# Shaping an Antibody Against the Ribonuclease P Protein

Our target was the protein component of ribonuclease P from Erysipelotrichaceae, part of the enzyme that trims precursor tRNAs. The site spanned helices, strands and loops, with hydrophobic patches set among many lysines.

Target sequence: MKKEYRIKKADEFTEIIKNKQFYKTKGIILYVRKRKEDVPRVGITVKKKLGNAVVRNKVKRQIRMMVQEIYTFDEEFDSILLIKEDYLNYDYKNNKNNLERLVKQVRIKR

Starting antibody Fv: VH: QITLKESGPTLVKPTQTLTLTCTFSGFSLSTILVGVSWIRQPPGKALEWLASIFFSDLKSYNPSLKSRLTVTKDTSKNQVVLTMTNMDPVDTATYYCARLDYFTIDYWGQGTLVTVSS VL: DIQMTQSPSSLSTSVGDRVTITCRASQDIDNFLAWYQQKPGKAPKLLIYDASSLQSGVASRFSGSGSGTDFTFTISSLQPEDVATYFCQQYFREPYTFGQGTKLEIK

The predicted pose of the binder on its target:
Amino acid sequence: MKKEYRIKKADEFTEIIKNKQFYKTKGIILYVRKRKEDVPRVGITVKKKLGNAVVRNKVKRQIRMMVQEIYTFDEEFDSILLIKEDYLNYDYKNNKNNLERLVKQVRIKR
Amino acid sequence: QITLKESGPTLVKPTQTLTLTCTFSGFSLSTILVGVSWIRQPPGKALEWLASIFFSDLKSYNPSLKSRLTVTKDTSKNQVVLTMTNMDPVDTATYYCARLDYFTIDYWGQGTLVTVSS
Amino acid sequence: DIQMTQSPSSLSTSVGDRVTITCRASQDIDNFLAWYQQKPGKAPKLLIYDASSLQSGVASRFSGSGSGTDFTFTISSLQPEDVATYFCQQYFREPYTFGQGTKLEIK
Repeated sequence: MKKEYRIKKADEFTEIIKNKQFYKTKGIILYVRKRKEDVPRVGITVKKKLGNAVVRNKVKRQIRMMVQEIYTFDEEFDSILLIKEDYLNYDYKNNKNNLERLVKQVRIKR
Repeated sequence: QITLKESGPTLVKPTQTLTLTCTFSGFSLSTILVGVSWIRQPPGKALEWLASIFFSDLKSYNPSLKSRLTVTKDTSKNQVVLTMTNMDPVDTATYYCARLDYFTIDYWGQGTLVTVSS
Repeated sequence: DIQMTQSPSSLSTSVGDRVTITCRASQDIDNFLAWYQQKPGKAPKLLIYDASSLQSGVASRFSGSGSGTDFTFTISSLQPEDVATYFCQQYFREPYTFGQGTKLEIK
């Protein structure tokens, strides 16, 4: 995922999640807001309880791959993807299909 | 092992400013979506959330007390400081600091009783 | 503000009994609800988070369920060490608010 499409600032993670506009499956919560820049930005956080650093880094890489396959990078929203323990109960294909359904459900209020 | 401990005066006079320090260990405020909350419990009454500060330095305050509260952090010292101005006898309570992890309060300090009286 | 109402306010029951405590939110909080145990003179202890997830190191006789506005906390078989006040807390929207508590005693 290109650097320009990443949420980099720590305060943006907290602000987006605190806004509580979200869409969820058992293993993935998609938090959104109206995008602030001319391009959509995506942040990924994997809960520490999900596993050790090796497992969490593997999950983060998988989610980045799904984002590249699902996002068109013209979306009108910024995203934080929070990955929870139940993610490990499903394979890559199921998690990707679930993420795609979440992204397609997003509606931004004006 | 995650621990938090509140320190500061246990007796203040009305109108004085209360300053409490939370010193913690076993976690860092540099970790994403980690924070510290201040909560108080008047004797025999329900817990009341006062303020939170996150790894990002984002701060949140209970609107009913916002004009009287300031929360700050020193990540290098593993400390969070709460300041509450214009103390009144109704502010007598046990004050807790507690860890936030993804907005959930999961570990509490032992608390410190602050009595406000002349 | 989101009001959290617990029922009952107190409960006296016997060792081995099933204990049920309810918590109602004044508006939909999804599953952003925690249950705490507070023993006299002690700090609260997290038991359940996200309405139904058991905190690490907490005994399996404790459980939680519900979503939206109606939540239930259960002790499957009461033990002597479970004498405490139990309360819920929502963390959906600021100000974060607590239930008034349920005092649990043993007959």

Numbering ran sequentially along each chain rather than following an antibody scheme. Every structure and outcome here came from computational prediction, and real binding may differ.

## 1. Heavy Y102->W

We began in CDR-H3, where heavy Y102 hydrogen-bonded to target T45 and lay against T45, K47 and L82. Tryptophan was predicted to be harmful, so the starting design remained the running best. The variant could not be placed reliably on the target; perhaps the larger ring fitted poorly.

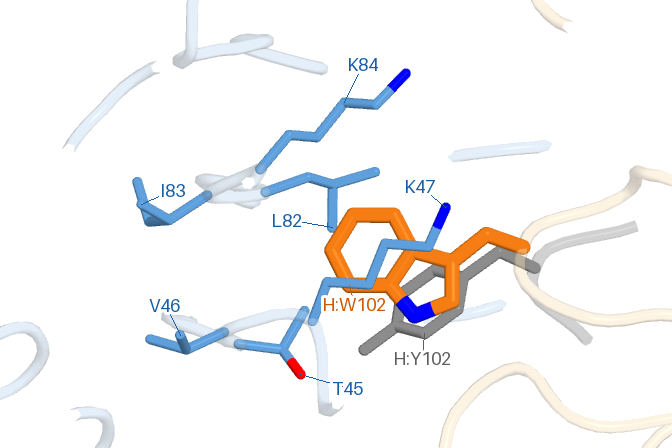
Heavy Y102->W near target T45, K47 and L82, with the old side chain gray, the new one orange and target residues blue. Only one of the repeated predictions is pictured each time, with dashes for its possible hydrogen bonds; some don't hold up in repeat predictions, and the text doesn't count them.

## 2. Light D30->E/E94->W

Light D30 touched target F22 and formed a salt bridge with K24, while light E94 paired with target K18. Together, these mutations were expected to reduce affinity sharply. No dependable binding arrangement emerged. Losing the charge facing K18 was a plausible cause, though the longer acid at light 30 may have contributed.

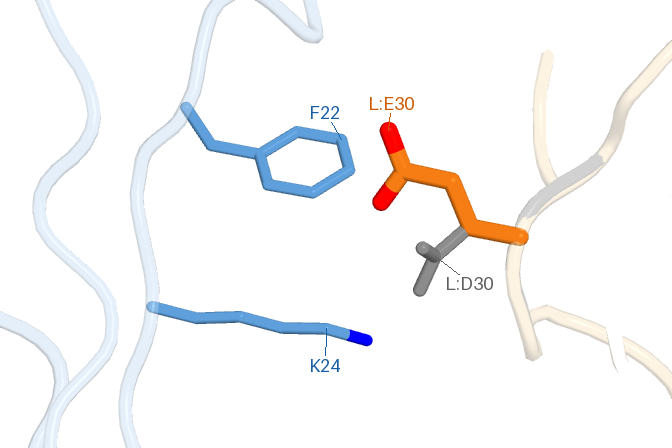
Light D30->E, overlaid on the earlier pose beside target F22 and K24.

## 3. Light D30->L/F92->E

This variant replaced light D30, the partner of target K24, and light F92, which rested on target K20. The pair was predicted to be very harmful, and the antibody's position became uncertain. Losing either the salt bridge or the ring against the lysine's hydrocarbon stem could have been responsible.

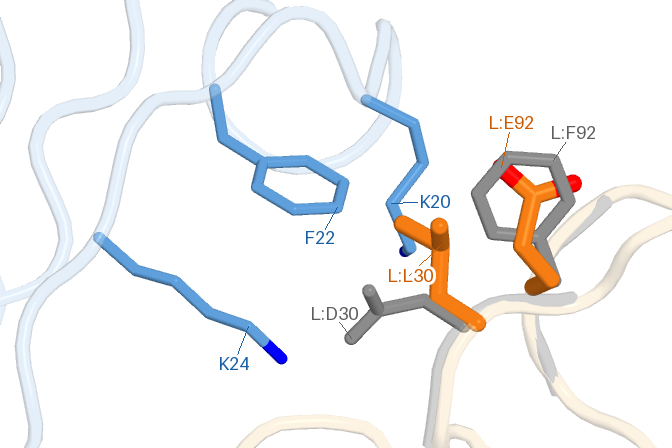
Light D30->L/F92->E, overlaid on the earlier pose beside target K20, F22 and K24.

## 4. Heavy F103->W

Back in CDR-H3, heavy F103 sat against T14, I17 and K18 on a target helix. Tryptophan was expected to reduce affinity greatly. Its contacts could not be trusted, but the space beside the helix may have been too tight for a double ring.

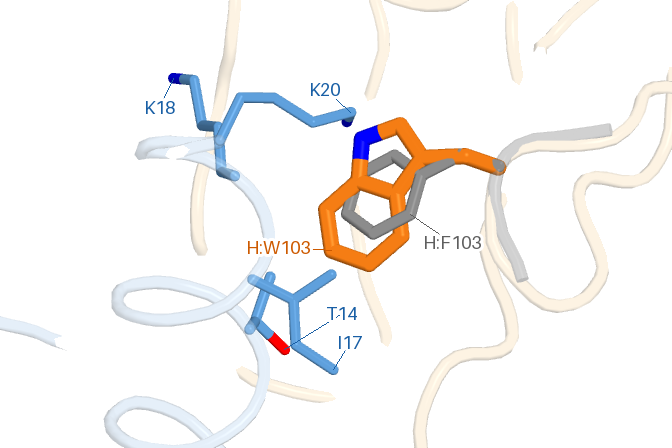
Heavy F103->W with target T14, I17, K18 and K20.

## 5. Heavy L58->Y

In CDR-H2, heavy L58 touched target T14 and E15. This mutation was predicted to be harmful. Tyrosine kept T14 but left E15 to lean on and hydrogen-bond with target K18, which lost its bond to heavy S60. Heavy Y102 gained a bond to the backbone of target V46. The new bonds apparently did not make up for leucine's fit.

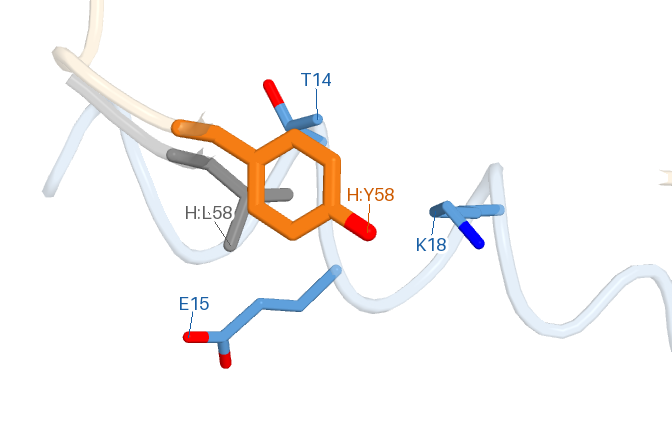
Heavy L58->Y with target T14, E15 and K18.

## 6. Heavy F54->R

In the same loop, heavy F54 lay against target T14. Arginine was predicted to be strongly harmful and left no credible pose. A flexible positive side chain was probably a poor substitute for a ring near so many lysines.

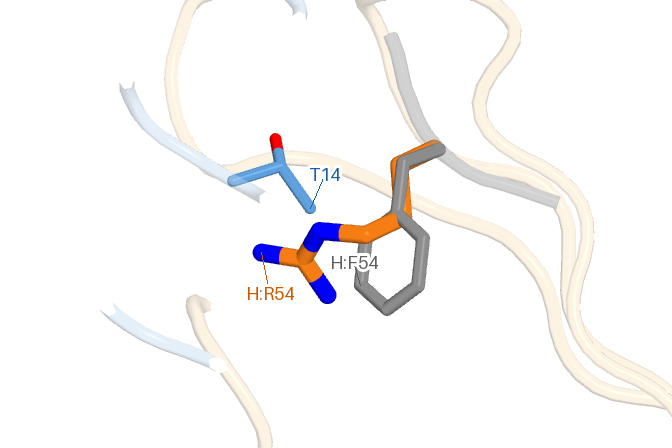
Heavy F54->R, overlaid on the earlier pose beside target T14.

## 7. Heavy L33->M/F103->Y

Heavy L33, in CDR-H1, shared target T14 and I17 with heavy F103, which also reached K18. Changing both was expected to reduce affinity substantially. Neither new residue could be located with confidence. A longer chain or an added hydroxyl might have disturbed their shared hydrophobic patch.

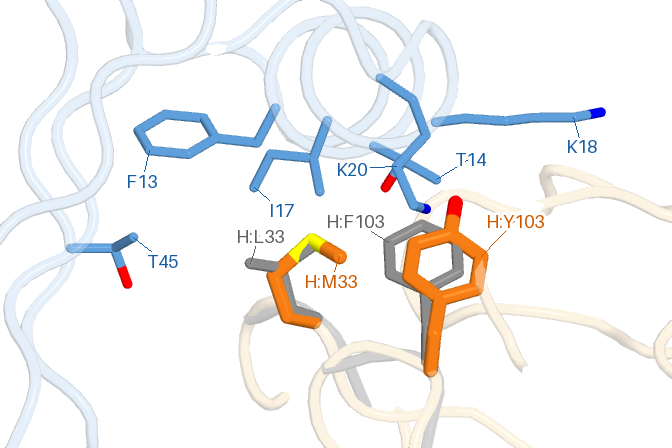
Heavy L33->M/F103->Y near target F13, T14, I17 and K18.

## 8. Heavy S56->Y

Heavy S56, in CDR-H2, contacted target A10 and D11. Tyrosine was predicted to be helpful, and this variant became the running best. The ring touched only A10, which heavy I32 now reached too, suggesting a snugger seat on the helix. The bond from heavy S60 to target K18 disappeared, so it was apparently dispensable.

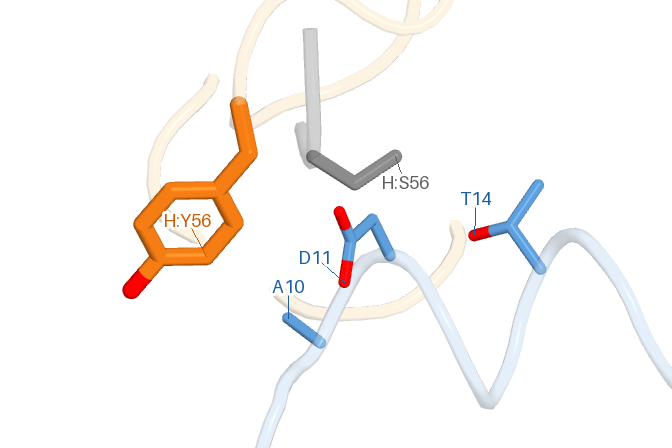
Heavy S56->Y with target A10, D11 and T14.

## 9. Heavy F55->S/T104->L

Next door, heavy F55 rested on target A10, whereas heavy T104, in CDR-H3, had no consistent target contact. The pair was expected to enhance affinity and joined heavy Y56 in the running best.

The serine only grazed target A10 and D11, and the leucine made no lasting contact, but heavy L33 now reached target T45. Less bulk beside heavy Y56 may have let the loops settle, or leucine may have supported CDR-H3. Neither mutation was tested alone.

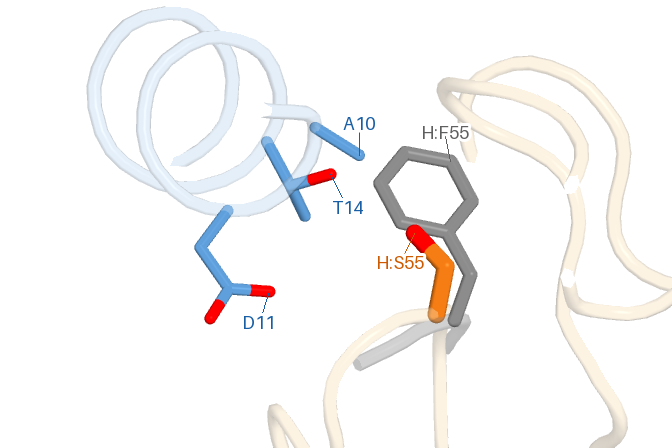
Heavy F55->S with target A10, D11 and T14.

## 10. Heavy Y102->H/light S53->R

Heavy Y102 still engaged target T45, K47 and L82, while light S53, in CDR-L2, had no regular target partner. This combination was predicted to be very harmful.

Histidine kept the hydrogen bond to T45 but no longer nestled against it. Arginine touched target E85 and formed a salt bridge with D86; light D50 gained a bridge to target K47, and light F92 reached target F22. These additions did not explain so large a setback.

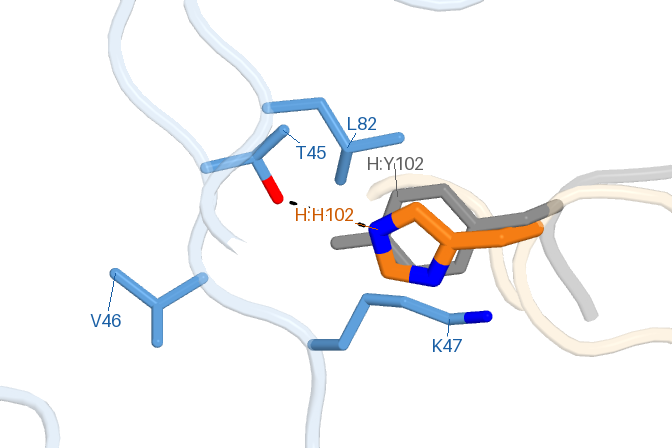
Heavy Y102->H with target T45, V46, K47 and L82.

## 11. Light D30->F/E94->W

Here aromatic rings replaced light D30 and E94, the acids paired with target K24 and K18. The mutations were expected to reduce affinity severely, and no reliable complex emerged. Although rings can lie along lysines, they probably could not replace the attraction between opposite charges.

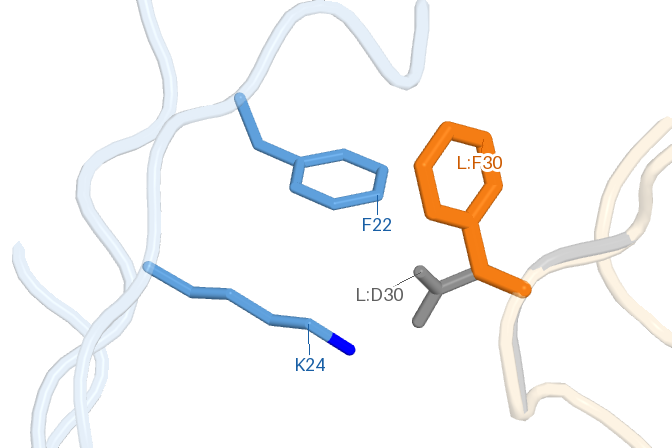
Light D30->F, overlaid on the earlier pose beside target F22 and K24.

## 12. Heavy Y102->H

This time heavy Y102, against target T45, K47 and L82, changed alone. Histidine was predicted to be harmful. It retained K47 and L82 but lost T45 entirely, and heavy L33 slipped off target F13. Both histidine variants lost the close fit against T45, suggesting that the smaller ring underfilled the space. The steeper fall in variant 10 hinted that light R53 carried its own cost.

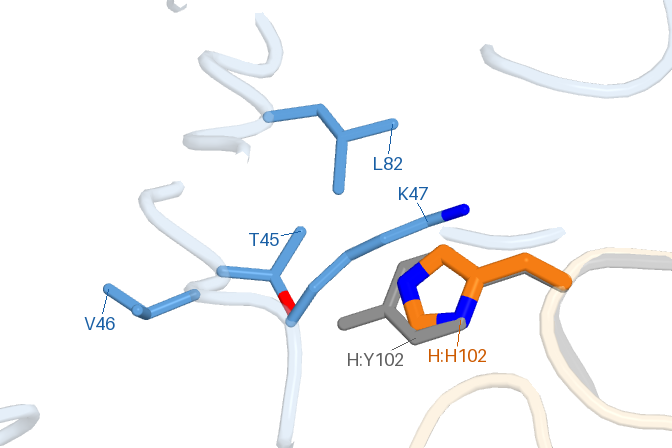
Heavy Y102->H with target T45, V46, K47 and L82.

## 13. Heavy F103->H/light Y91->E

Heavy F103 covered target T14, I17 and K18, while light Y91, in CDR-L3, merely brushed target K20. Replacing both was predicted to be highly harmful. The binding geometry was unresolved. Polar histidine may have suited the patch around I17 poorly, though the glutamate could also have been responsible.

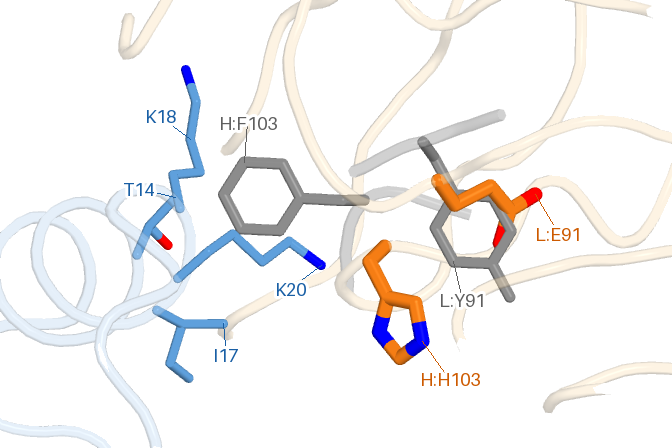
Heavy F103->H/light Y91->E with target T14, I17, K18 and K20.

## 14. Heavy Y102->F/light Y96->F

Two tyrosines lost their hydroxyls: heavy Y102, hydrogen-bonded to target T45, and light Y96, which skimmed target K18. This was expected to reduce affinity greatly.

Heavy F102 touched target I17, T45 and L82 without the hydrogen bond, and light F96 held no stable contact. Light N31 gained a bond to target K24, but heavy L33 lost target F13 and T45, and heavy F54 lost target T14. Either hydroxyl may have helped align the wider interface.

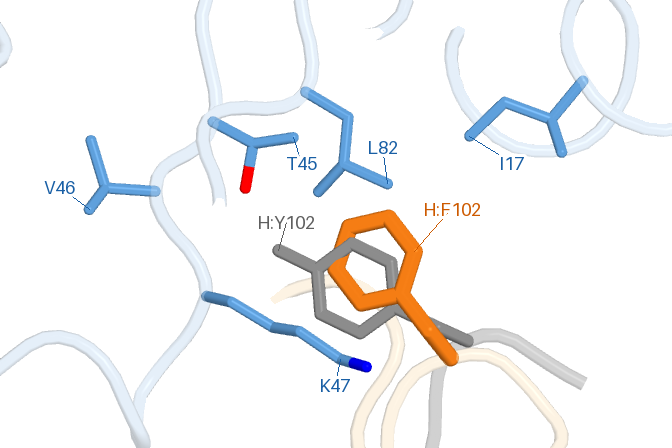
Heavy Y102->F near target I17, T45, K47 and L82.

## 15. Heavy L100->D

Heavy L100, in CDR-H3, had no persistent contact with the target. Aspartate was predicted to be harmful. It had none either, so contacts offered no explanation; the leucine may have supported the loop's shape.

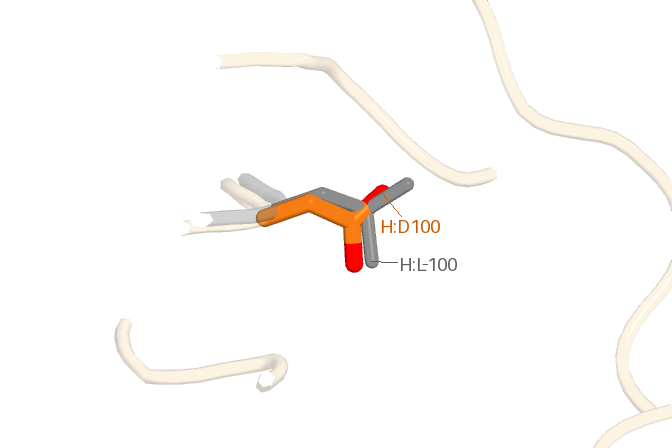
Heavy L100->D, with no target residue near enough to draw.

## 16. Heavy S55->K

Heavy S55 lay at the fringe of target A10 and D11. Lysine was expected to reduce affinity. It only grazed A10, while heavy L58 traded target E15 for D11 and heavy L33 lost target F13 and T45. As with the original phenylalanine, a large side chain here may have hindered the neighbouring loops from settling.

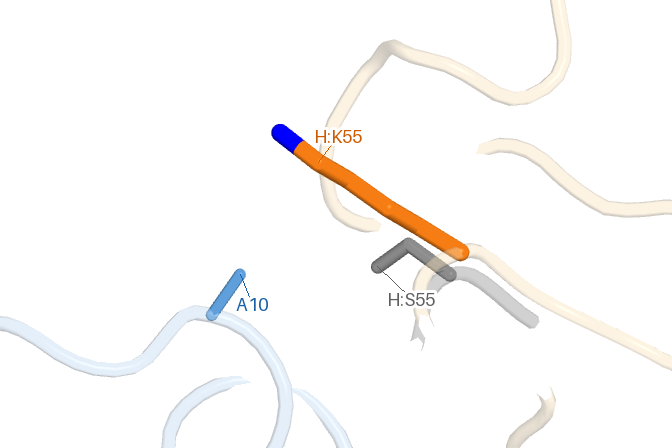
Heavy S55->K beside target A10.

## What this target wanted from a binder

The overall best was variant 9, carrying heavy F55->S/S56->Y/T104->L. These mutations together were expected to enhance affinity greatly over the start, although the modelled interface was only moderately confident.

Final design: VH: QITLKESGPTLVKPTQTLTLTCTFSGFSLSTILVGVSWIRQPPGKALEWLASIFSYDLKSYNPSLKSRLTVTKDTSKNQVVLTMTNMDPVDTATYYCARLDYFLIDYWGQGTLVTVSS VL: DIQMTQSPSSLSTSVGDRVTITCRASQDIDNFLAWYQQKPGKAPKLLIYDASSLQSGVASRFSGSGSGTDFTFTISSLQPEDVATYFCQQYFREPYTFGQGTKLEIK

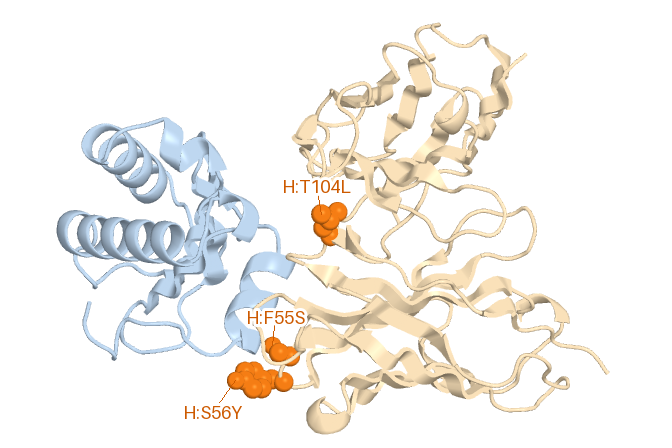
The final complex, with the target pale blue, the antibody pale orange and the changed side chains as orange spheres.

So what did the predictions favor? Along the target helix from A10 to K18, they favored a hydrophobic surface of heavy I32, L33, F54, L58 and F103. At heavy 102 they preferred tyrosine, which both fitted against target T45 and hydrogen-bonded to it. The light chain met the target's lysines: its acids D30, D50 and E94 paired with K24, K84 and K18, and its rings F32, F92 and Y49 lay along K20 or K49.

At the edge, they favored tyrosine at heavy 56, although it was not among the final design's steady contacts, and a small residue at heavy 55, introduced alongside leucine at heavy 104.

They argued against replacing the rings at heavy 102 and 103, putting positive charge at heavy 54 or 55, enlarging heavy 58 to tyrosine, or placing an acid at heavy 100. On the evidence of paired mutations only, they also favored leaving light D30 and E94 intact, facing their lysines.